Engineer: The target is cytosolic 40S ribosomal protein Rps20 from Sordariales: MSGYNKEKEFGEAPKVHKIRITLSSRKVQALEKVCSELLERAKSKDLKAKGPVRLPTKTLKIMTRKTPCGEGSKTWDLYEMRIHKRLIDLTAPTEVVKQIIINIEAGVEVEVTIAA

The starting antibody Fv, with its heavy (HC) and light (LC) chains each numbered sequentially, is: VH: QVQLTESGPGLVAPSQSLSITCTVSGFSLTIYDIHWVRQPPGKGLEWLVVIKSSGSTKYNSALKSRLSISKDNSKSQVFLKMNSLQTDDTAMYYCARGDPMQYWGQGTTLTVSS VL: DIELTQSPATLSVTPGDSVSLSCRASQSLIGGHHWYQQKSHESPRLLIKYLIMLDSGIPSRFSGSGSGTDFTLSINSVETEDFGMYFCQQNLSSPVTFGGGTKLEIK

The two are predicted to dock like this:
């Protein structure tokens, strides 16, 4: 398709993209709050959003000795970290999505992926 | 079903005050912003004010001294007041939801005439 | 305040024609430009949001384009129901402003 060449020479014209927002956190309550906030922001801007979709929780397990020197009873502590993930799909220009994903609560990681 | 309905006095004398109510249904005022926009006969649209879901407000600076806006979330009502009316305040007055303004009321006509 | 200048003020066309309506902003806009249609004795109707996105239920003959300060609403093959006023709007910067409108009328 030869039509692709016209806009690339002078900067990109705004385009609508499928944008996937992946959110992760150790704190499930904070994650759910941020998801709700992002969906509300999308709704108030009259944008169609899908989600949140729950992704598998990643569990990390670390066993350590209870004593720092390894003496005494040979016992272990189990430390467990759960990383919860959600995704939200939006169809919008990237400039509009940037307005939605501001002021995200600390402890929630946000990754933005643009689909073709 | 989202609806907005304006109600106002219709005819008002110069120097008097306008009070218009926007009654909404199908959504919560705690989520969406409400704007007021007016249109003089045969003319374009003029933005007046917004009351945000949070309750904070922003006014058209040219009219700020005469305008006030408030809302009652539990009654689903937004209230616009304009003081010191003049004949050039004659217009259709609309309330509208959100940014973009996807939903508009039917409008209420204000005529300022002696 | 951001001024929006629409041109032409009036467009007289025959059904089936294709037209373009211009909106020029006094400063660059990013992510806050919308188009509205208003038929006689009706409330405004959202047509195009965020410069390029058709609102739900709007026919595909409508499209938006532009960047920076110049924005265009295009109607491919005007139908009799399309006659009326067209307004551009920005809500990127307070106060919200509208263009003066373009009247689309039958020739």

Analyst: Every structure and outcome here is a prediction, and none has been checked by experiment.

Engineer: What happens with glutamate in place of HC Tyr32 and asparagine in place of LC Asp55?

Analyst: Predicted affinity falls sharply. Tyr32, in CDR-H1, rests against target Lys43 and Ser44, while Asp55 sits near the like-charged target Asp46. The variant has no reliable pose, so losing the ring may outweigh any relief from repulsion.

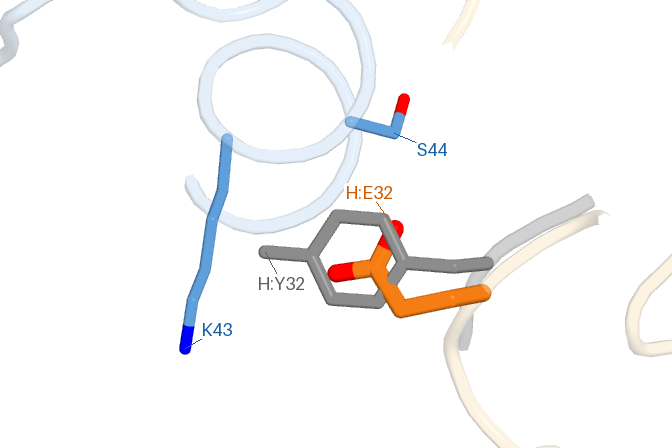
Glutamate in place of HC Tyr32, overlaid on the reference pose by target Lys43 and Ser44, with the old side chain gray, the new orange and target residues blue. Here and below, any dashes link polar atoms that lie close in one sampled model; the description keeps to bonds found in a majority of the models.

Engineer: What about prolines in place of LC Gly31 and LC Tyr50?

Analyst: That underperforms badly in silico. Gly31, in CDR-L1, makes a backbone hydrogen bond to target Gln99. Tyr50, in CDR-L2, lies against target Lys45, Leu47 and Val96 and hydrogen-bonds to the Lys45 backbone. No convincing pose remains, perhaps because proline constrains both loops and cannot replace the ring.

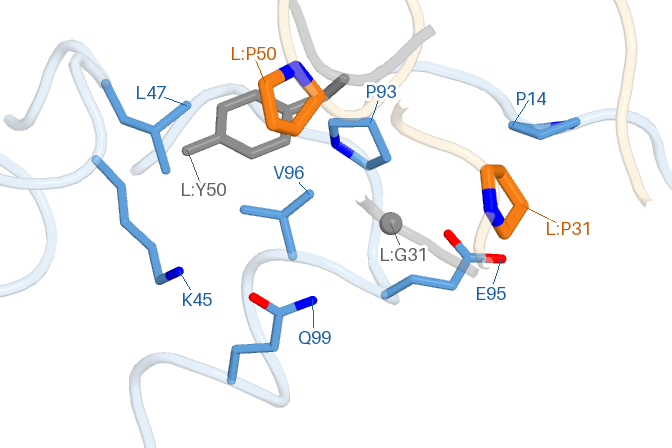
Prolines in place of LC Gly31 and Tyr50, overlaid on the reference pose near target Lys45, Leu47, Val96 and Gln99.

Engineer: And serine in place of LC Gly31, with phenylalanine in place of LC Tyr50?

Analyst: Predicted affinity again falls steeply, with no dependable pose. Phenylalanine lacks the tyrosine hydroxyl, and serine allows fewer backbone shapes than glycine. Either could be responsible.

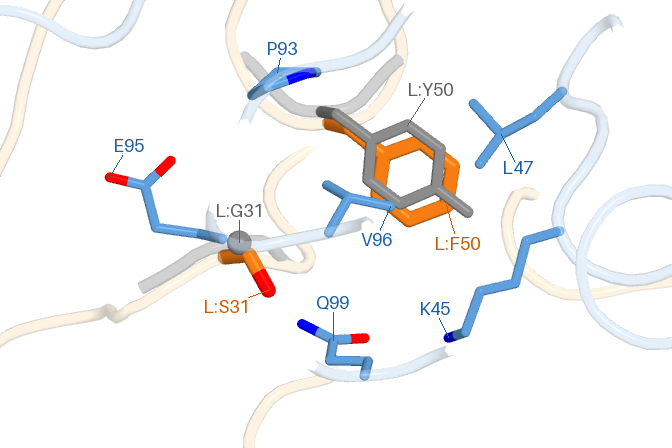
Serine in place of LC Gly31 and phenylalanine in place of LC Tyr50, overlaid on the reference pose near target Lys45, Val96 and Gln99.

Engineer: How about alanine in place of HC Pro100 and tyrosine in place of LC Gly31?

Analyst: This outperforms the start in silico and becomes the reference. Tyr31 trades the backbone hydrogen bond for packing against target Val96 and Gln99. Ala100, in CDR-H3, gives up proline's contacts with target Lys45 and Asp46, and HC Arg97 replaces LC Lys49 as the salt-bridge partner of Asp46. HC Gln102 and LC Tyr50 lose their hydrogen bonds, which the new packing and charge pairing may more than repay.

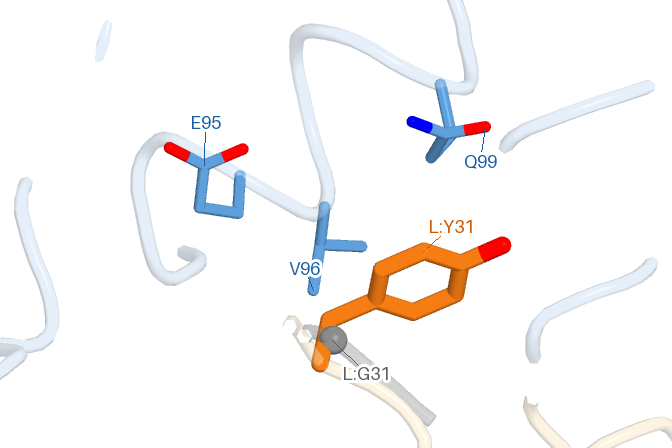
Tyrosine in place of LC Gly31, beside target Glu95, Val96 and Gln99.

Engineer: What about glutamate in place of HC Asp99 and valine in place of LC Ile52?

Analyst: Predicted affinity rises, and both mutations carry forward. Glu99 keeps the aspartate's salt bridge to target Lys45, possibly with a more comfortable reach. Val52, in CDR-L2, keeps target Pro14 and Lys15 but releases Val16 and Pro93, and LC Tyr50 slips off target Leu47. These contacts do not readily explain the gain.

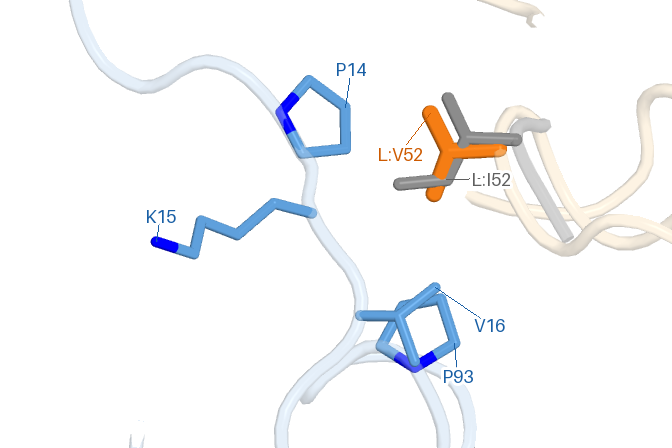
Valine in place of LC Ile52, near target Pro14, Lys15, Val16 and Pro93.

Engineer: And glutamate in place of LC Leu92, with glutamine in place of LC Pro95?

Analyst: The variant outperforms the reference in silico and replaces it. Neither CDR-L3 position makes lasting contact with the target before or after, so any effect is presumably indirect.

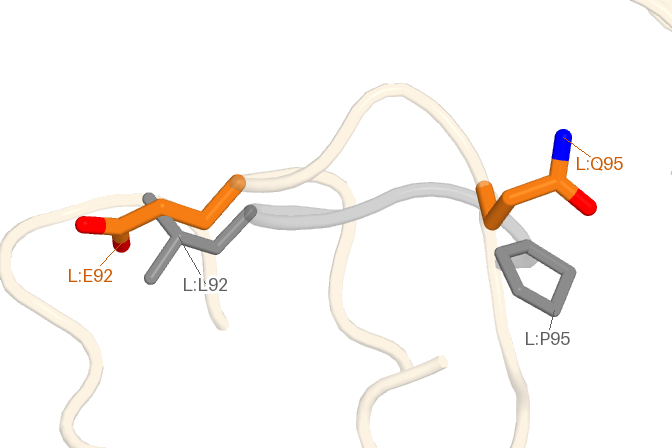
Glutamate in place of LC Leu92 and glutamine in place of LC Pro95, with no target residue close enough to show.

Engineer: What of asparagine in place of HC Tyr32 and leucine in place of HC Gly98?

Analyst: There is a large fall in predicted affinity, and no trustworthy pose. The ring against target Lys43 and Ser44 is gone, and leucine may crowd CDR-H3 where glycine just grazes target Asp46.

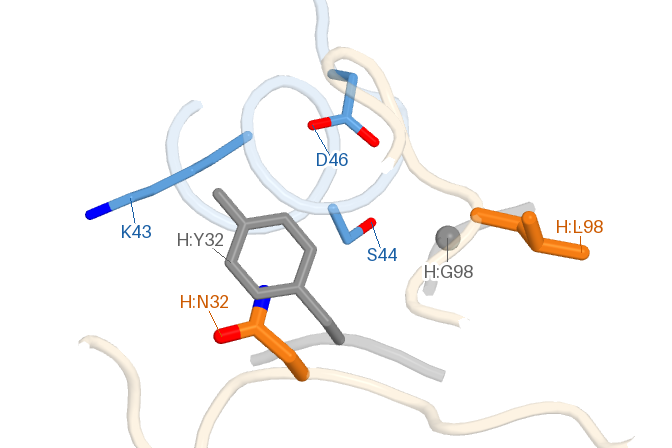
Asparagine in place of HC Tyr32 and leucine in place of HC Gly98, overlaid on the reference pose near target Lys43, Ser44 and Asp46.

Engineer: How do serine in place of HC Ile31 and lysine in place of LC Ile30 fare?

Analyst: Predicted affinity holds about level, so the reference stays. Ser31 only brushes target Glu40, Lys43 and Ser44, where isoleucine leans on Lys43. Lys30 touches target Glu95 as isoleucine does, without a salt bridge. HC Glu99 gains packing and a hydrogen bond with target Ser44, perhaps compensating.

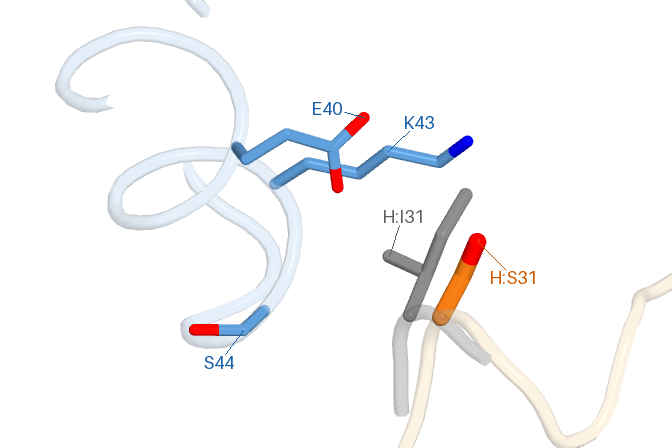
Serine in place of HC Ile31, near target Glu40, Lys43 and Ser44.

Engineer: What about aspartate in place of HC Tyr32 and histidine in place of HC Gly98?

Analyst: It underperforms by a wide margin in silico. His98 meets target Ser44 and hydrogen-bonds to its backbone, but Asp32 keeps no stable contact. Target Asp46 switches from HC Arg97 back to LC Lys49 and comes near LC Asp55. The new bond apparently cannot offset all that.

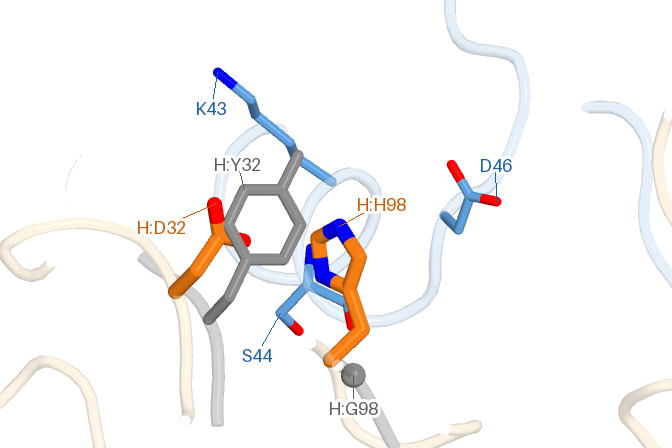
Aspartate in place of HC Tyr32 and histidine in place of HC Gly98, near target Lys43, Ser44 and Asp46.

Engineer: And glutamate in place of HC Ile31, with phenylalanine in place of HC Tyr32?

Analyst: In silico it roughly matches the reference, which is kept. Glu31 turns packing against target Lys43 into a salt bridge. Phe32 still rests on Lys43 but leaves target Ser44, to which HC Glu99 now hydrogen-bonds. This suggests the ring matters more than its hydroxyl, though the new bonds could mask a cost.

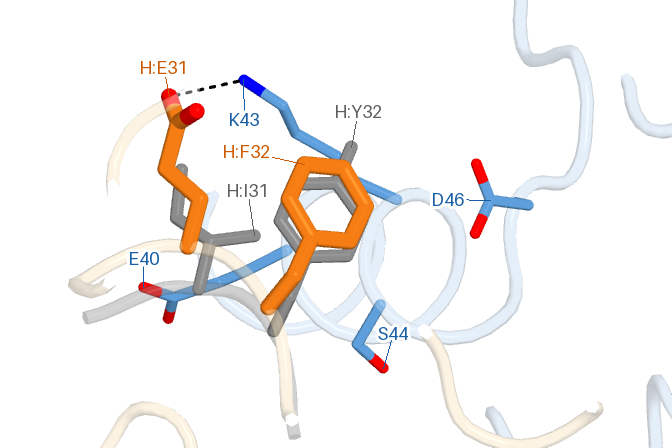
Glutamate in place of HC Ile31 and phenylalanine in place of HC Tyr32, near target Glu40, Lys43 and Ser44.

Engineer: What happens with tryptophan in place of HC Tyr32 and arginine in place of LC Tyr31?

Analyst: Predicted affinity falls a long way, and the antibody sits differently. Trp32 retains target Lys43 and Ser44 and adds packing and a hydrogen bond with Glu40, but Arg31 loses the hold on target Gln99. The larger ring may not suit the earlier pose, or the lost packing may be to blame.

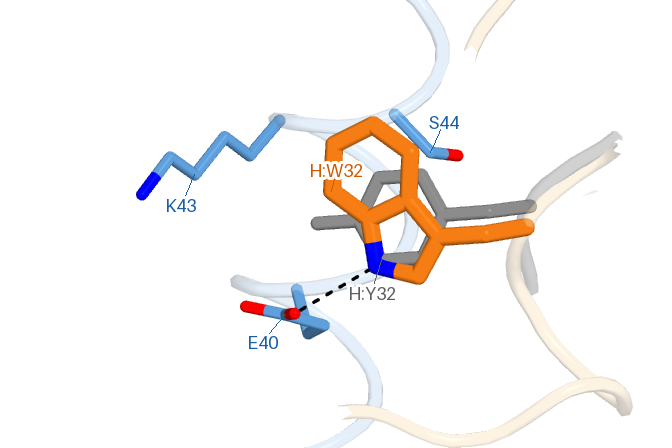
Tryptophan in place of HC Tyr32 near target Glu40, Lys43 and Ser44, with the reference overlaid on the new pose.

Engineer: How about isoleucine in place of HC Glu99 and phenylalanine in place of LC Tyr31?

Analyst: The pair underperforms severely in silico. Phe31 still lies against target Gln99, and LC Tyr50 regains its hydrogen bond to the target Lys45 backbone. Ile99, however, only skims target Ser44 and Lys45 and cannot form a salt bridge, which is the likelier cause.

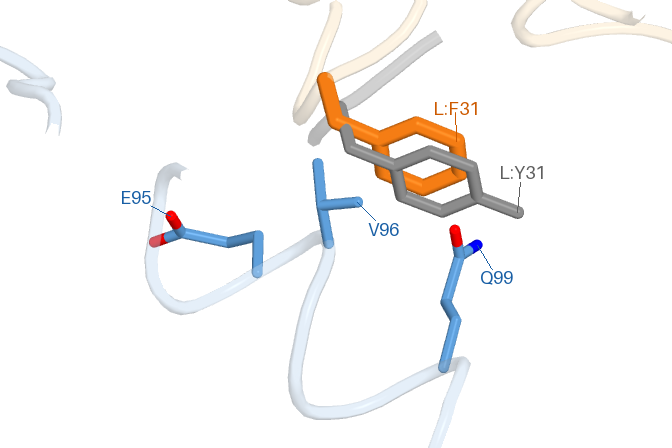
Phenylalanine in place of LC Tyr31, beside target Glu95, Val96 and Gln99.

Engineer: And alanine in place of HC Gln102, with glutamate in place of LC Tyr31?

Analyst: Predicted affinity hardly moves, and the reference stands. Ala102 keeps little of glutamine's contact with target Asp46, while Glu31 touches target Glu95 as well as Gln99. LC position 31 therefore seems not to require a ring.

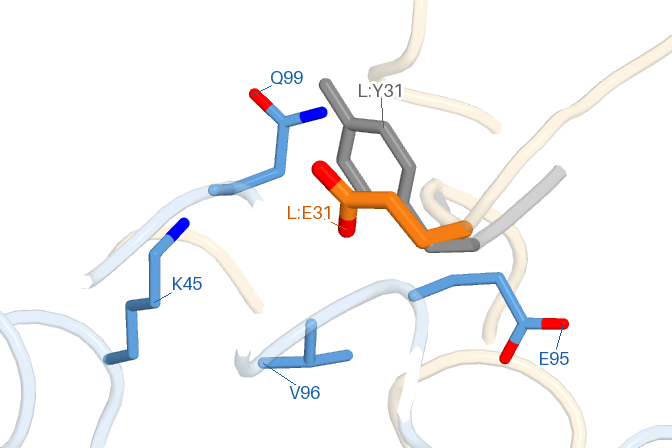
Glutamate in place of LC Tyr31, near target Lys45, Glu95, Val96 and Gln99.

Engineer: What about aspartate in place of HC Tyr32 and leucine in place of LC Tyr31?

Analyst: Predicted affinity falls heavily. The pose shifts, with Leu31 reaching target Lys45 and Val96 besides Gln99, and LC Lys49 pairing with target Asp46. But Asp32 disengages, HC Ile31 leaves target Lys43, and HC Arg97 and Gln102 leave Asp46. Extra LC contact seems unable to replace the HC grip.

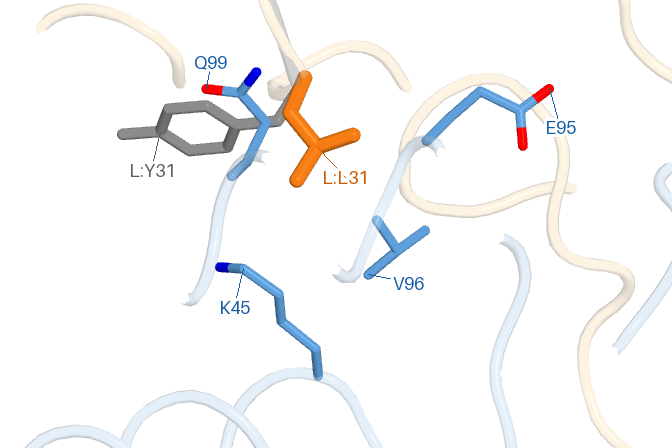
Leucine in place of LC Tyr31 near target Lys45, Val96 and Gln99, with the reference overlaid on the new pose.

Engineer: What of isoleucine in place of HC Tyr32 and isoleucine in place of LC Val52?

Analyst: That underperforms the reference in silico. Ile32 scarcely reaches target Lys43 and Ser44, suggesting a branched side chain is a poor stand-in for a flat ring. Ile52 recovers target Val16 and Pro93, but LC Met53 loses Val16. Target Asp46 gains a salt bridge with LC Lys49 while nearing the like charge of LC Asp55.

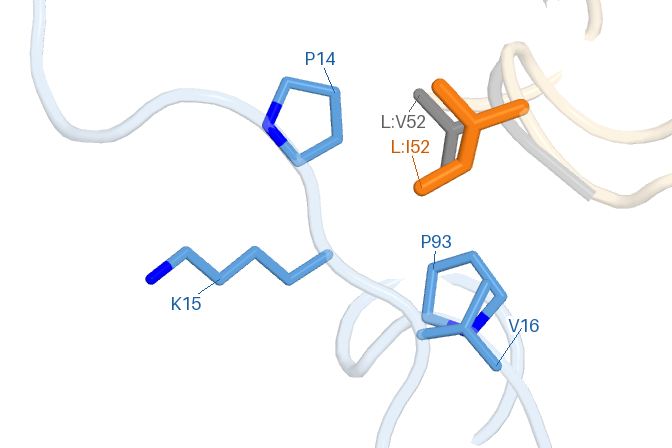
Isoleucine in place of LC Val52, near target Pro14, Lys15, Val16 and Pro93.

Engineer: And aspartate in place of HC Tyr32, with glutamate in place of LC Tyr50?

Analyst: Predicted affinity falls drastically, with no credible pose. Both rings disappear, and burying a charge where Tyr50 covers target Lys45, Leu47 and Val96 is probably costly beside those last two hydrophobic residues.

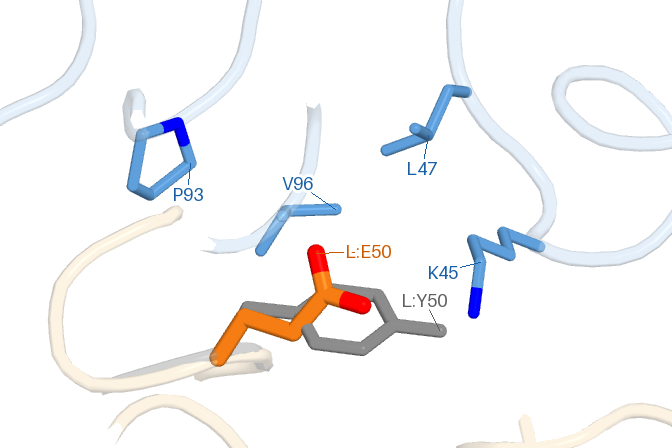
Glutamate in place of LC Tyr50, overlaid on the reference pose near target Lys45, Leu47, Pro93 and Val96.

Engineer: Which design comes out best overall?

Analyst: The one with HC Glu99 and Ala100 and LC Tyr31, Val52, Glu92 and Gln95. It far outperforms the start in silico, although confidence in its interface is only moderate: VH: QVQLTESGPGLVAPSQSLSITCTVSGFSLTIYDIHWVRQPPGKGLEWLVVIKSSGSTKYNSALKSRLSISKDNSKSQVFLKMNSLQTDDTAMYYCARGEAMQYWGQGTTLTVSS VL: DIELTQSPATLSVTPGDSVSLSCRASQSLIYGHHWYQQKSHESPRLLIKYLVMLDSGIPSRFSGSGSGTDFTLSINSVETEDFGMYFCQQNESSQVTFGGGTKLEIK

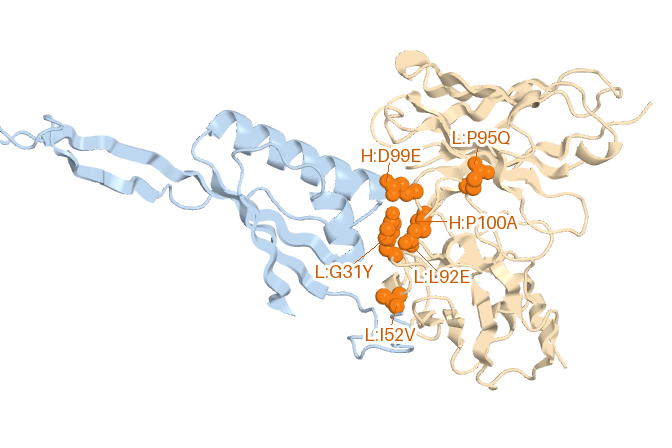
The whole final complex, with the target pale blue, the binder pale orange and the side chains that differ from the start as orange spheres.

Engineer: So what does this target want from a binder?

Analyst: The mutations come in pairs, so individual roles are inferred. The predictions favor tyrosine, or possibly phenylalanine, at HC 32 against target Lys43, and tyrosine at LC 50 over target Lys45, Leu47 and Val96. They favor complementary charges, with HC Glu99 facing target Lys45 and HC Arg97 facing target Asp46. Hydrophobic LC Leu51, Val52 and Met53 cover the patch around target Pro14, Val16 and Pro93, while tyrosine or glutamate at LC 31 meets target Gln99. HC 31, HC 102 and LC 30 look tolerant.

The predictions argue against non-aromatic residues at HC 32, replacing LC Tyr50 or removing the acid at HC 99. Tryptophan at HC 32 and bulk at HC 98 also appear only in variants with much lower predicted affinity.